Scientist: The target is the transcriptional regulator MraZ from Clostridia, possibly a single domain of it, and the binder is a 92-residue minibinder. Target sequence: MFLGEFIHSTDAKGRVFIPAKFREALGENFVVTRSVDHCLCVYPLSEWEKFTAKLDALPMVQARDVRRFFYSAASDASLDSQGRVLIPQVLRDYAKLEKDTVVIGVNSYIEIWAQSAWEAKKASEDAQSIENLMIALES
The starting design, which is the first reference: SRKKEVKEAAKEIREVLKEYEETGKLSESKYNNAYDRAVEILGESVGKKIQEIYLIMITKALRKDANDEEVAKVHIKLLKILLSQLEKLEAQ

Backbone model:
Amino acid sequence: MFLGEFIHSTDAKGRVFIPAKFREALGENFVVTRSVDHCLCVYPLSEWEKFTAKLDALPMVQARDVRRFFYSAASDASLDSQGRVLIPQVLRDYAKLEKDTVVIGVNSYIEIWAQSAWEAKKASEDAQSIENLMIALES
Amino acid sequence: SRKKEVKEAAKEIREVLKEYEETGKLSESKYNNAYDRAVEILGESVGKKIQEIYLIMITKALRKDANDEEVAKVHIKLLKILLSQLEKLEAQ
């Protein structure tokens, strides 16, 4: 169970501290992938297996793109002796990670955000993404 | 003709939606055929936007432990969006 919001930093090599509170539940090996919200998701292996089972069970051909979105970016990861995870450059670019990062518990998994993106997300109250795409369809 | 193709694609979607309303079942093959036909007519730009909408909606549903009926409703909503786009072309 991952709860709370923690401000940390990304170092020059792309390593991000995981809050000490989260490390035991995260385990030795875990998965990092991208989120539709342009942040990163960090899954313990057991939660990754549950999520992938749901992805693999989706019907319809369009579900292939959803699986590709998560699987192609997925990276096995582990903590170093200082509790940091190395985030691949592709994922750092996707989330636009900067020196100041926010690590968030979302019960079954962790999210990693650029601090500026997280502050913008909190300000906007997130229903807007689908509405914006619907508006773009109408133009 | 192009107008005939738009009309037939919209009809195909309406038939899938009606079957779902009457039976609660969403045939994968009928869904995929109707979806693919609509996207072929509407074009790549619309198809890409529809896929982005699907990614967002289905991910949100899965994070909430959506059951099979809730997953089906996401797919039905996608067909309704495609139908609305085809109906706009039909009216031109």

Colleague: Both the structures and the outcomes here are computed, taken from a model's score for the interface; nothing has been measured. Each mutant is built on the reference, which changes only when a mutant is predicted to do better.

Scientist: Where does the binder sit?

Colleague: Mostly on target helices. Its helix 3 runs along the target's V66, F69 and F70 and reaches L133 and L137. Its helix 2 covers the target's M60, V61 and Q62. At the edges, the binder's D65 forms a salt bridge with the target's K54, and its R63 forms one with the target's D37.

Scientist: Take L26Y + E28I + I58L first. Does this mutant bind more tightly or more loosely than the reference?

Colleague: More loosely, by prediction. In the reference, E28 on helix 2 hydrogen-bonds to the backbone of the target's M60. I28 can't, and rests on P59 and M60 instead. Y26 stays on M60, and L58 keeps the target's L58 and V66. The lost hydrogen bond may contribute, but three substitutions moved together, so none can be singled out.

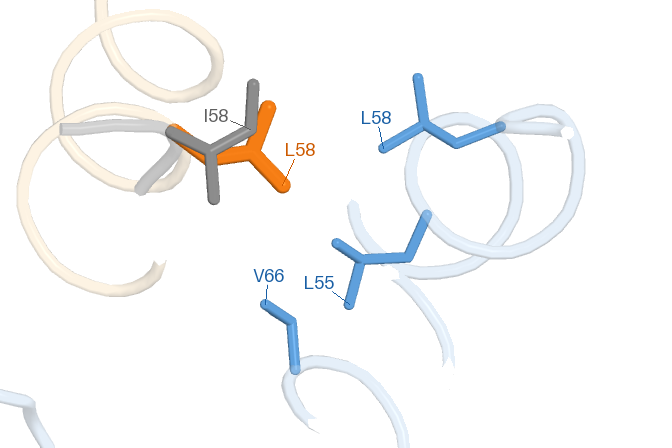
Close-up of I58L, with the target's L55, L58 and V66; the old side chain is gray, the new one orange and the target's residues blue. Each close-up shows one of several predicted models, with close polar atoms joined by dashes; the text goes by what most predictions agree on, which may be fewer bonds.

Scientist: Would Y54N, in the middle of helix 3, be expected to raise or lower binding?

Colleague: Lower it, and by a wide margin. Y54 lies across the target's Q62, A63 and V66. N54 hydrogen-bonds to the backbone of Q62 but no longer reaches A63 or V66. The likely reason is size: a small polar side chain can't replace the broad contact of an aromatic ring.

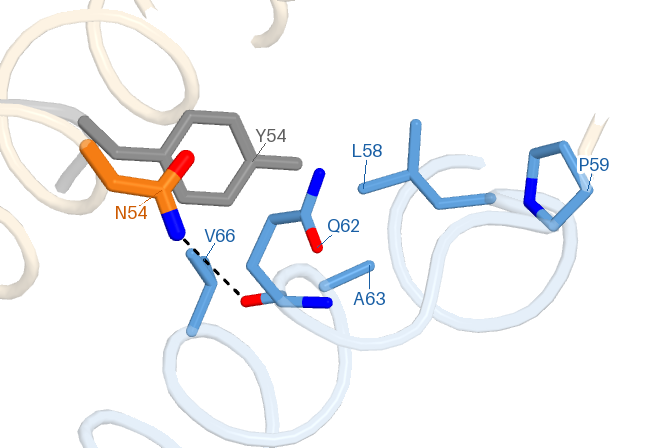
Close-up of Y54N, with the target's L58, P59, Q62, A63 and V66.

Scientist: Is the interaction likely to be reinforced by E28M, this time alone?

Colleague: No, it is predicted to be weakened. M28 gives up the hydrogen bond to M60's backbone and lies against P59 and M60. Nearby, the binder's N32 also loses its hydrogen bond to the backbone of V61. Presumably the added greasy contact doesn't repay the lost polar ones.

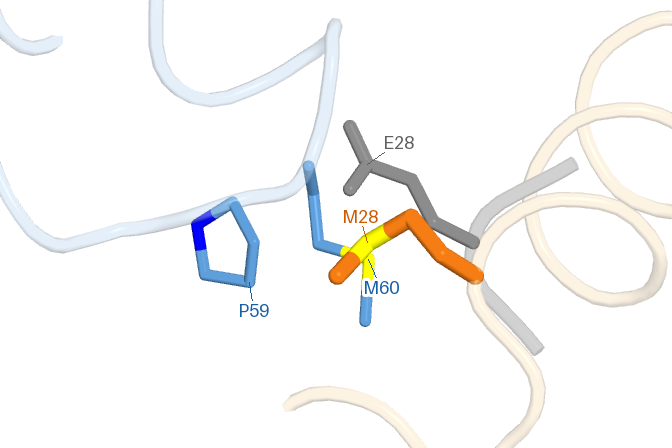
Close-up of E28M, with the target's P59 and M60.

Scientist: Next is L55I on helix 3. Does that mutant bind more tightly or more loosely?

Colleague: More tightly than the reference, by prediction, so L55I is carried forward. L55 touches the target's V36, V66 and F69; I55 keeps V66 and F69, while the neighbouring I56 picks up V36. Both side chains are greasy and equal in size, so the branched shape may simply fit better here. The gain comes even though E28 loses its hydrogen bond to M60.

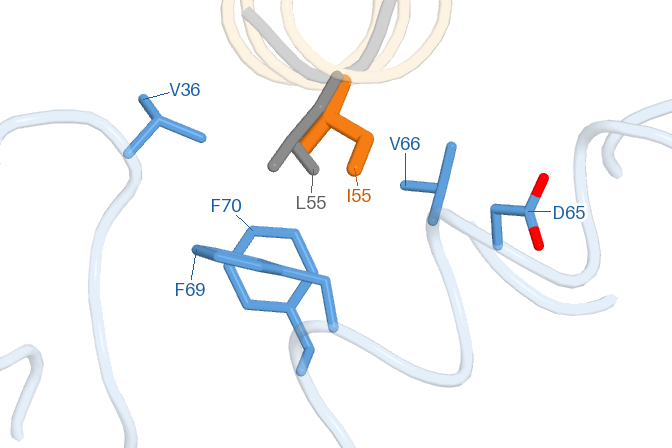
Close-up of L55I, with the target's V36, D65, V66, F69 and F70.

Scientist: On that new reference, would D65S be expected to raise or lower binding? I mean the binder's D65, in the loop after helix 3.

Colleague: Lower it, according to the prediction. D65 holds the target's K54 in a salt bridge, whereas S65 hardly reaches that lysine. Serine has no charge to offer, which probably accounts for much of the loss. The binder's K49 also drops its hydrogen bond to the backbone of A136.

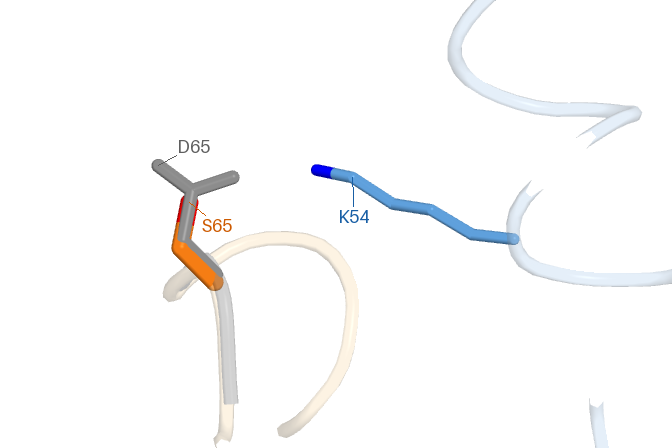
Close-up of D65S, with the target's K54.

Scientist: Is the interaction likely to be reinforced by Y35S on helix 2?

Colleague: No, it is likely to be badly undermined. Y35 lies against the target's Q62. S35 hydrogen-bonds to Q62, and Y31 gains contact there too, but the binder's D36 loses its own hydrogen bond to Q62 and Y54 lets go of A63. Losing the bulky ring probably costs more than the new hydrogen bonds return.

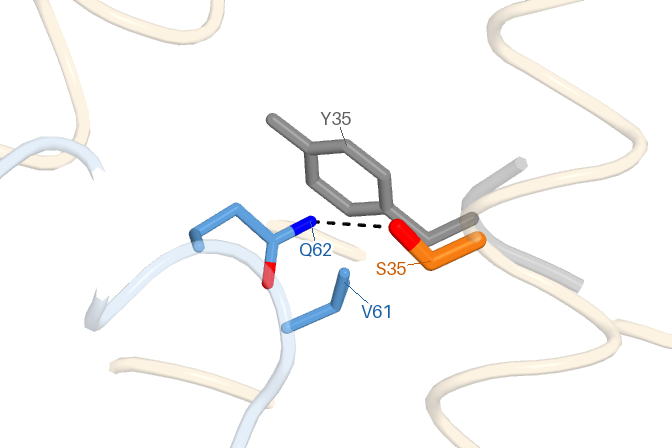
Close-up of Y35S, with the target's V61 and Q62.

Scientist: Now T59L + K60Y + R63P, all on helix 3. Does the mutant bind more tightly or more loosely?

Colleague: Much more loosely, by prediction. L59 gains a broad greasy contact with the target's F51, K54, L55, L58 and F70. Against that, Y60 loses K60's hydrogen bond to the backbone of D126, and P63 loses R63's hydrogen bond to Y109. Proline also tends to disrupt helices, which may matter here, but the three effects can't be separated.

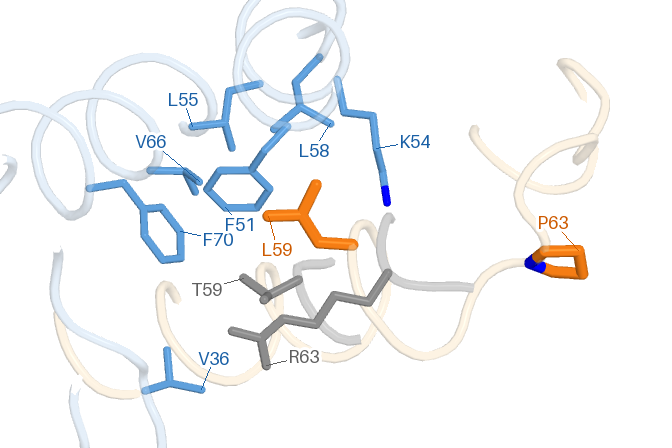
Close-up of T59L and R63P, with the target's V36, F51, K54, L55, L58, V66 and F70.

Scientist: Would E28K be expected to raise or lower binding?

Colleague: Lower it, by a large amount. In the current reference E28 only rests on M60. K28 touches P59 as well and hydrogen-bonds to its backbone, so its own contacts look richer. The binder's V71 and H75, however, both come away from P59. The reversed charge may be unwelcome, though no listed contact shows why.

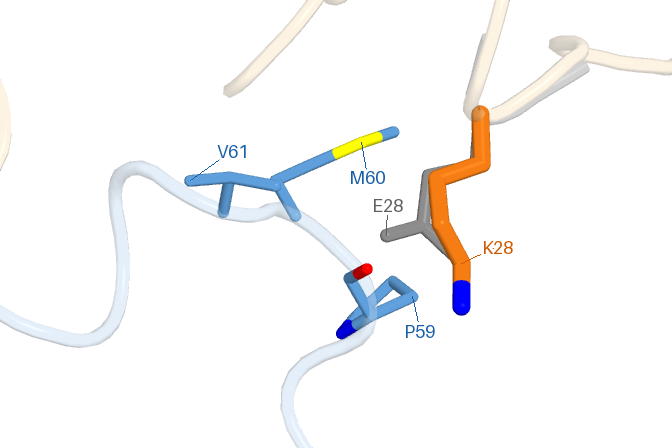
Close-up of E28K, with the target's P59, M60 and V61.

Scientist: Back to the binder's loop: is the interaction likely to be reinforced by D65W?

Colleague: No, it is predicted to be much weaker. W65 spreads over the target's K50 and K54, but the salt bridge to K54 is gone, and the binder's L62 loses its backbone hydrogen bond to K54. As with D65S, the missing negative charge is the likeliest reason.

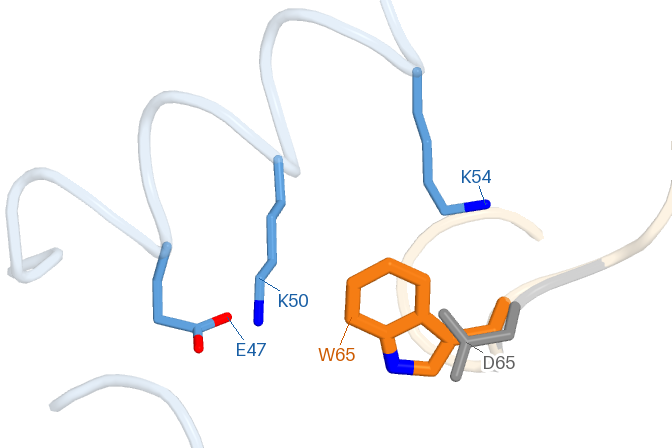
Close-up of D65W, with the target's E47, K50 and K54.

Scientist: Consider Q51R + T59E + I81L. Does this mutant bind more tightly or more loosely than the reference?

Colleague: More tightly, by prediction, so all three join L55I in the new reference. R51 stays against the target's D65, where its charge is opposite, although Q51's hydrogen bond is lost. E59 keeps V36 and F70 and adds hydrogen bonds to S35 and to V36's backbone, despite sitting near the like-charged D37. L81 stays on M134. The new hydrogen bonds may help, but the gain belongs to the set.

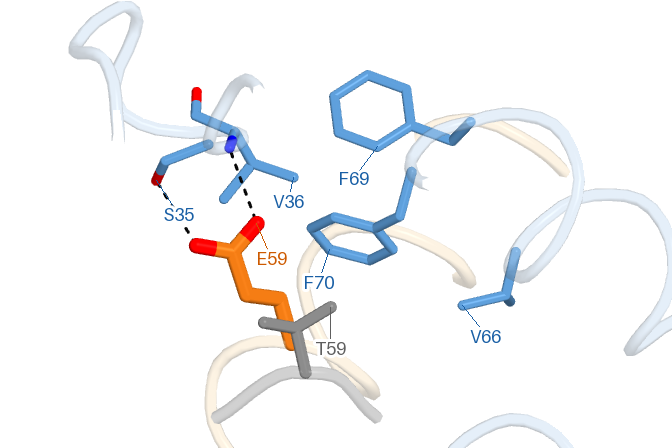
Close-up of T59E, with the target's S35, V36, V66, F69 and F70.

Scientist: Would I55V + L81V + K88Q be expected to raise or lower binding?

Colleague: Lower it, by prediction. V55 is smaller than I55 and gives up the target's D65, though it touches V36. V81 remains on M134. On helix 4, K88 forms a salt bridge with the target's E138 that the uncharged Q88 can't make. Lost bulk and lost charge are both plausible causes, and this mutant can't tell them apart.

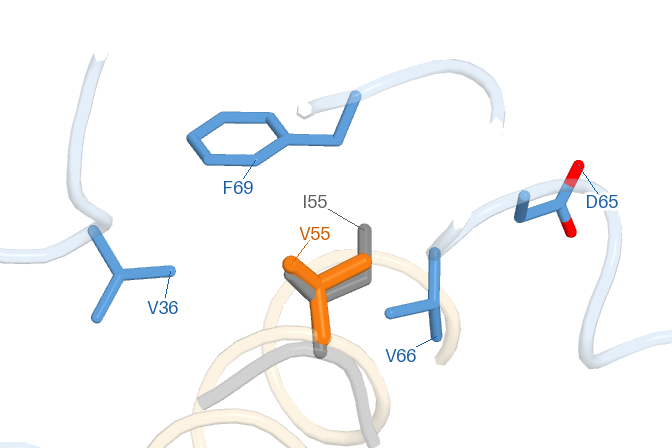
Close-up of I55V, with the target's V36, D65, V66 and F69.

Scientist: Is the interaction likely to be reinforced by E28Q + Y31W + L81N?

Colleague: No, it is likely to be heavily undermined. Q28 keeps P59 and M60, W31 adds Q62 to M60, and N81 stays on M134 while hydrogen-bonding to its backbone and to E138. The visible loss is elsewhere: the binder's K49 releases A136. That seems modest beside so large a drop, so the contacts don't fully explain it.

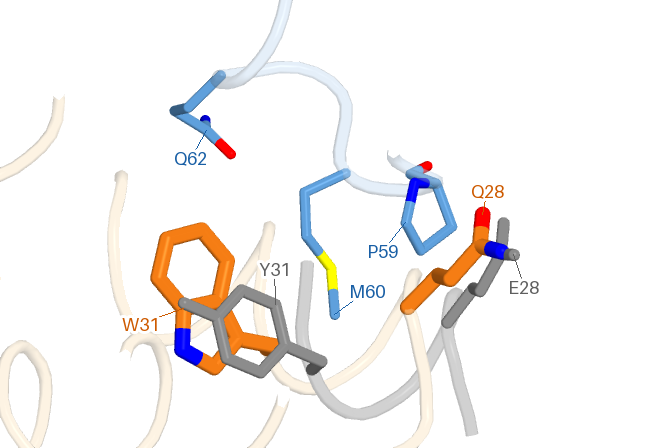
Close-up of E28Q and Y31W, with the target's P59, M60 and Q62.

Scientist: Y31F on its own, then. Does that mutant bind more tightly or more loosely?

Colleague: Far more loosely, by prediction. F31 keeps M60 and even touches Q62, while the binder's I55 loses D65 and H75 loses P59. The only group removed is tyrosine's hydroxyl, and it has no listed hydrogen bond to the target. The contacts leave the size of this drop unexplained.

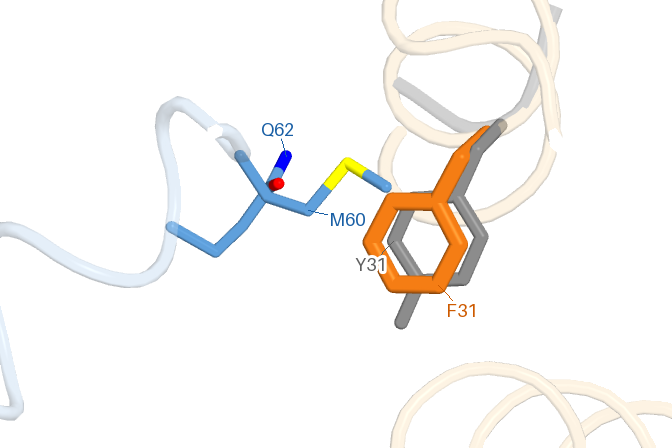
Close-up of Y31F, with the target's M60 and Q62.

Scientist: Would Y54F + H75K + Q85L be expected to raise or lower binding?

Colleague: Lower it, by a wide margin. In the reference Y54 covers Q62, A63 and V66, H75 touches P59 and M60, and Q85 hardly meets L137. The model doesn't settle on a reliable placement for this mutant, so there are no new contacts to compare and no single substitution to blame.

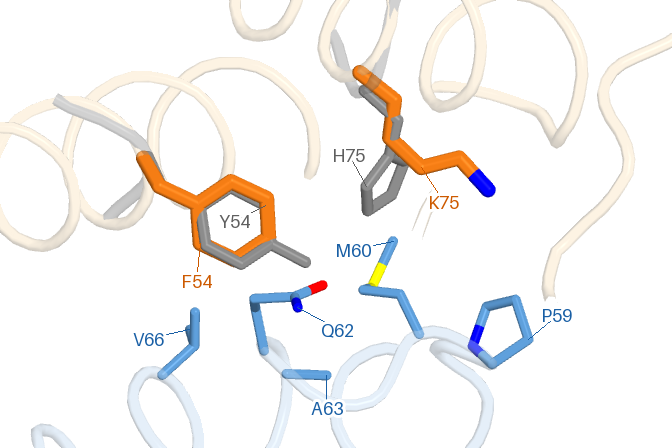
Close-up of Y54F and H75K, with the target's P59, M60, Q62, A63 and V66.

Scientist: Is the interaction likely to be reinforced by E28L + E59A + K88I?

Colleague: No, the prediction is a much weaker interaction. L28 stays on P59 and M60. A59 still touches V36 and F70 but loses E59's hydrogen bonds to S35 and V36, and I88 loses the salt bridge with E138. Swapping three charged side chains for greasy ones removes polar contacts, a likely cause, though the shares are unknown.

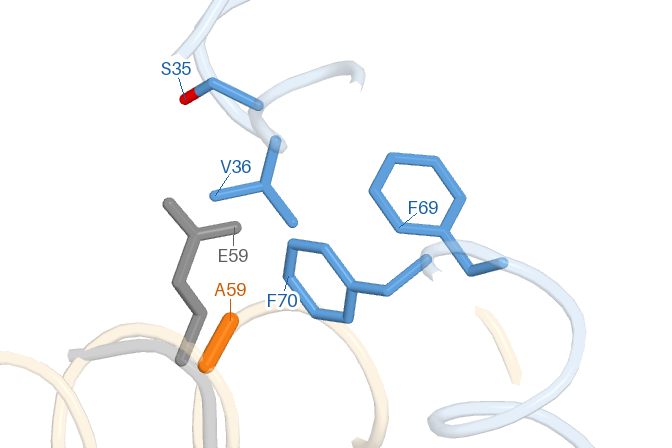
Close-up of E59A, with the target's S35, V36, F69 and F70.

Scientist: L62E, near the end of helix 3: does it bind more tightly or more loosely?

Colleague: More loosely than the reference, by prediction. L62 sits against the target's K54 and L58. E62 stays near K54, whose charge is opposite, but leaves L58. A charged side chain is probably a poor substitute beside that greasy leucine.

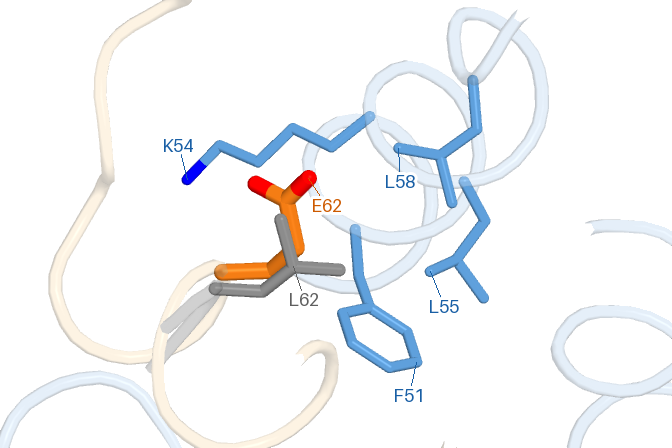
Close-up of L62E, with the target's F51, K54, L55 and L58.

Scientist: And would E28R + E59K + L81M be expected to raise or lower binding?

Colleague: Lower it, by a large amount. The reference has E28 on P59 and M60, E59 bonded to S35 and V36, and L81 on M134. Again the mutant has no dependable modelled placement, so its contacts can't be read. Two acids become bases, which may matter, but the substitutions can't be separated.

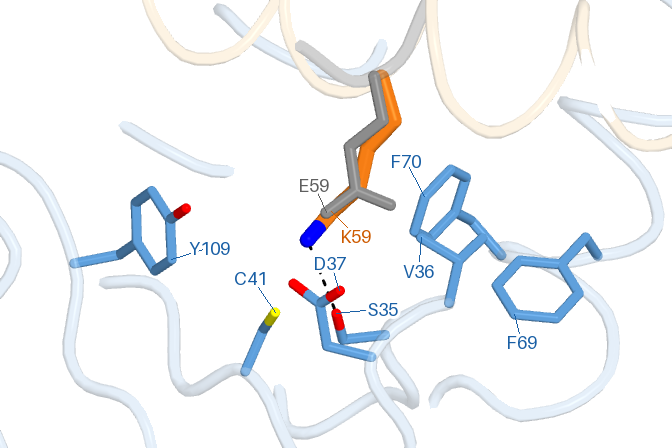
Close-up of E59K, with the target's S35, V36, D37, C41, F69, F70 and Y109.

Scientist: Which design is the overall best, then?

Colleague: The one carrying L55I + Q51R + T59E + I81L, predicted to bind better than the starting design: SRKKEVKEAAKEIREVLKEYEETGKLSESKYNNAYDRAVEILGESVGKKIREIYIIMIEKALRKDANDEEVAKVHIKLLKLLLSQLEKLEAQ

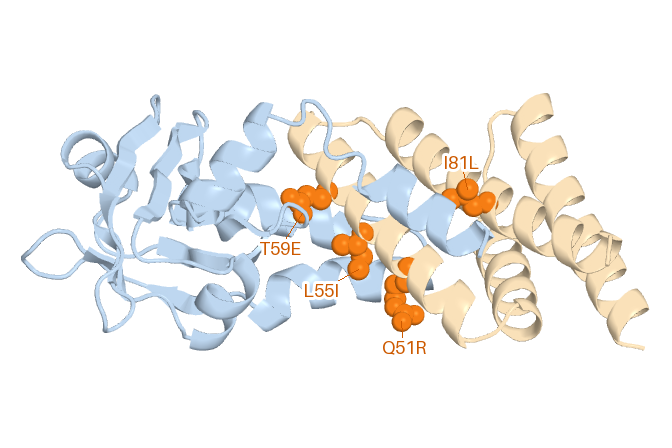
The whole final complex, with the target in pale blue, the binder in pale orange and the side chains that differ from the start as orange spheres.

Scientist: So what does this target want from a binder?

Colleague: The predictions favor aromatic side chains on the binder over the target's M60 to V66 stretch. Y35 and Y54 shouldn't shrink to small polar residues, and Y31 should keep its hydroxyl, for reasons the contacts don't show. Position 55 favors a branched, greasy isoleucine over leucine; valine fares worse, but only in company. Position 62 favors leucine over glutamate beside the target's L58.

Scientist: And the charged positions?

Colleague: Keep an acid at 65 to meet the target's K54; neither serine nor tryptophan replaces it. Keep glutamate at 28 too: methionine and lysine each do worse alone, and every other replacement belongs to a losing set. Glutamate at 59, arginine at 51 and leucine at 81 arrive in one winning set, so their separate worth is open. Lysine at 88 pairs with the target's E138, and both sets that remove it are predicted to do worse. What to avoid, above all, is trading these polar or aromatic contacts for extra greasy surface: more contact often comes with weaker predicted binding here.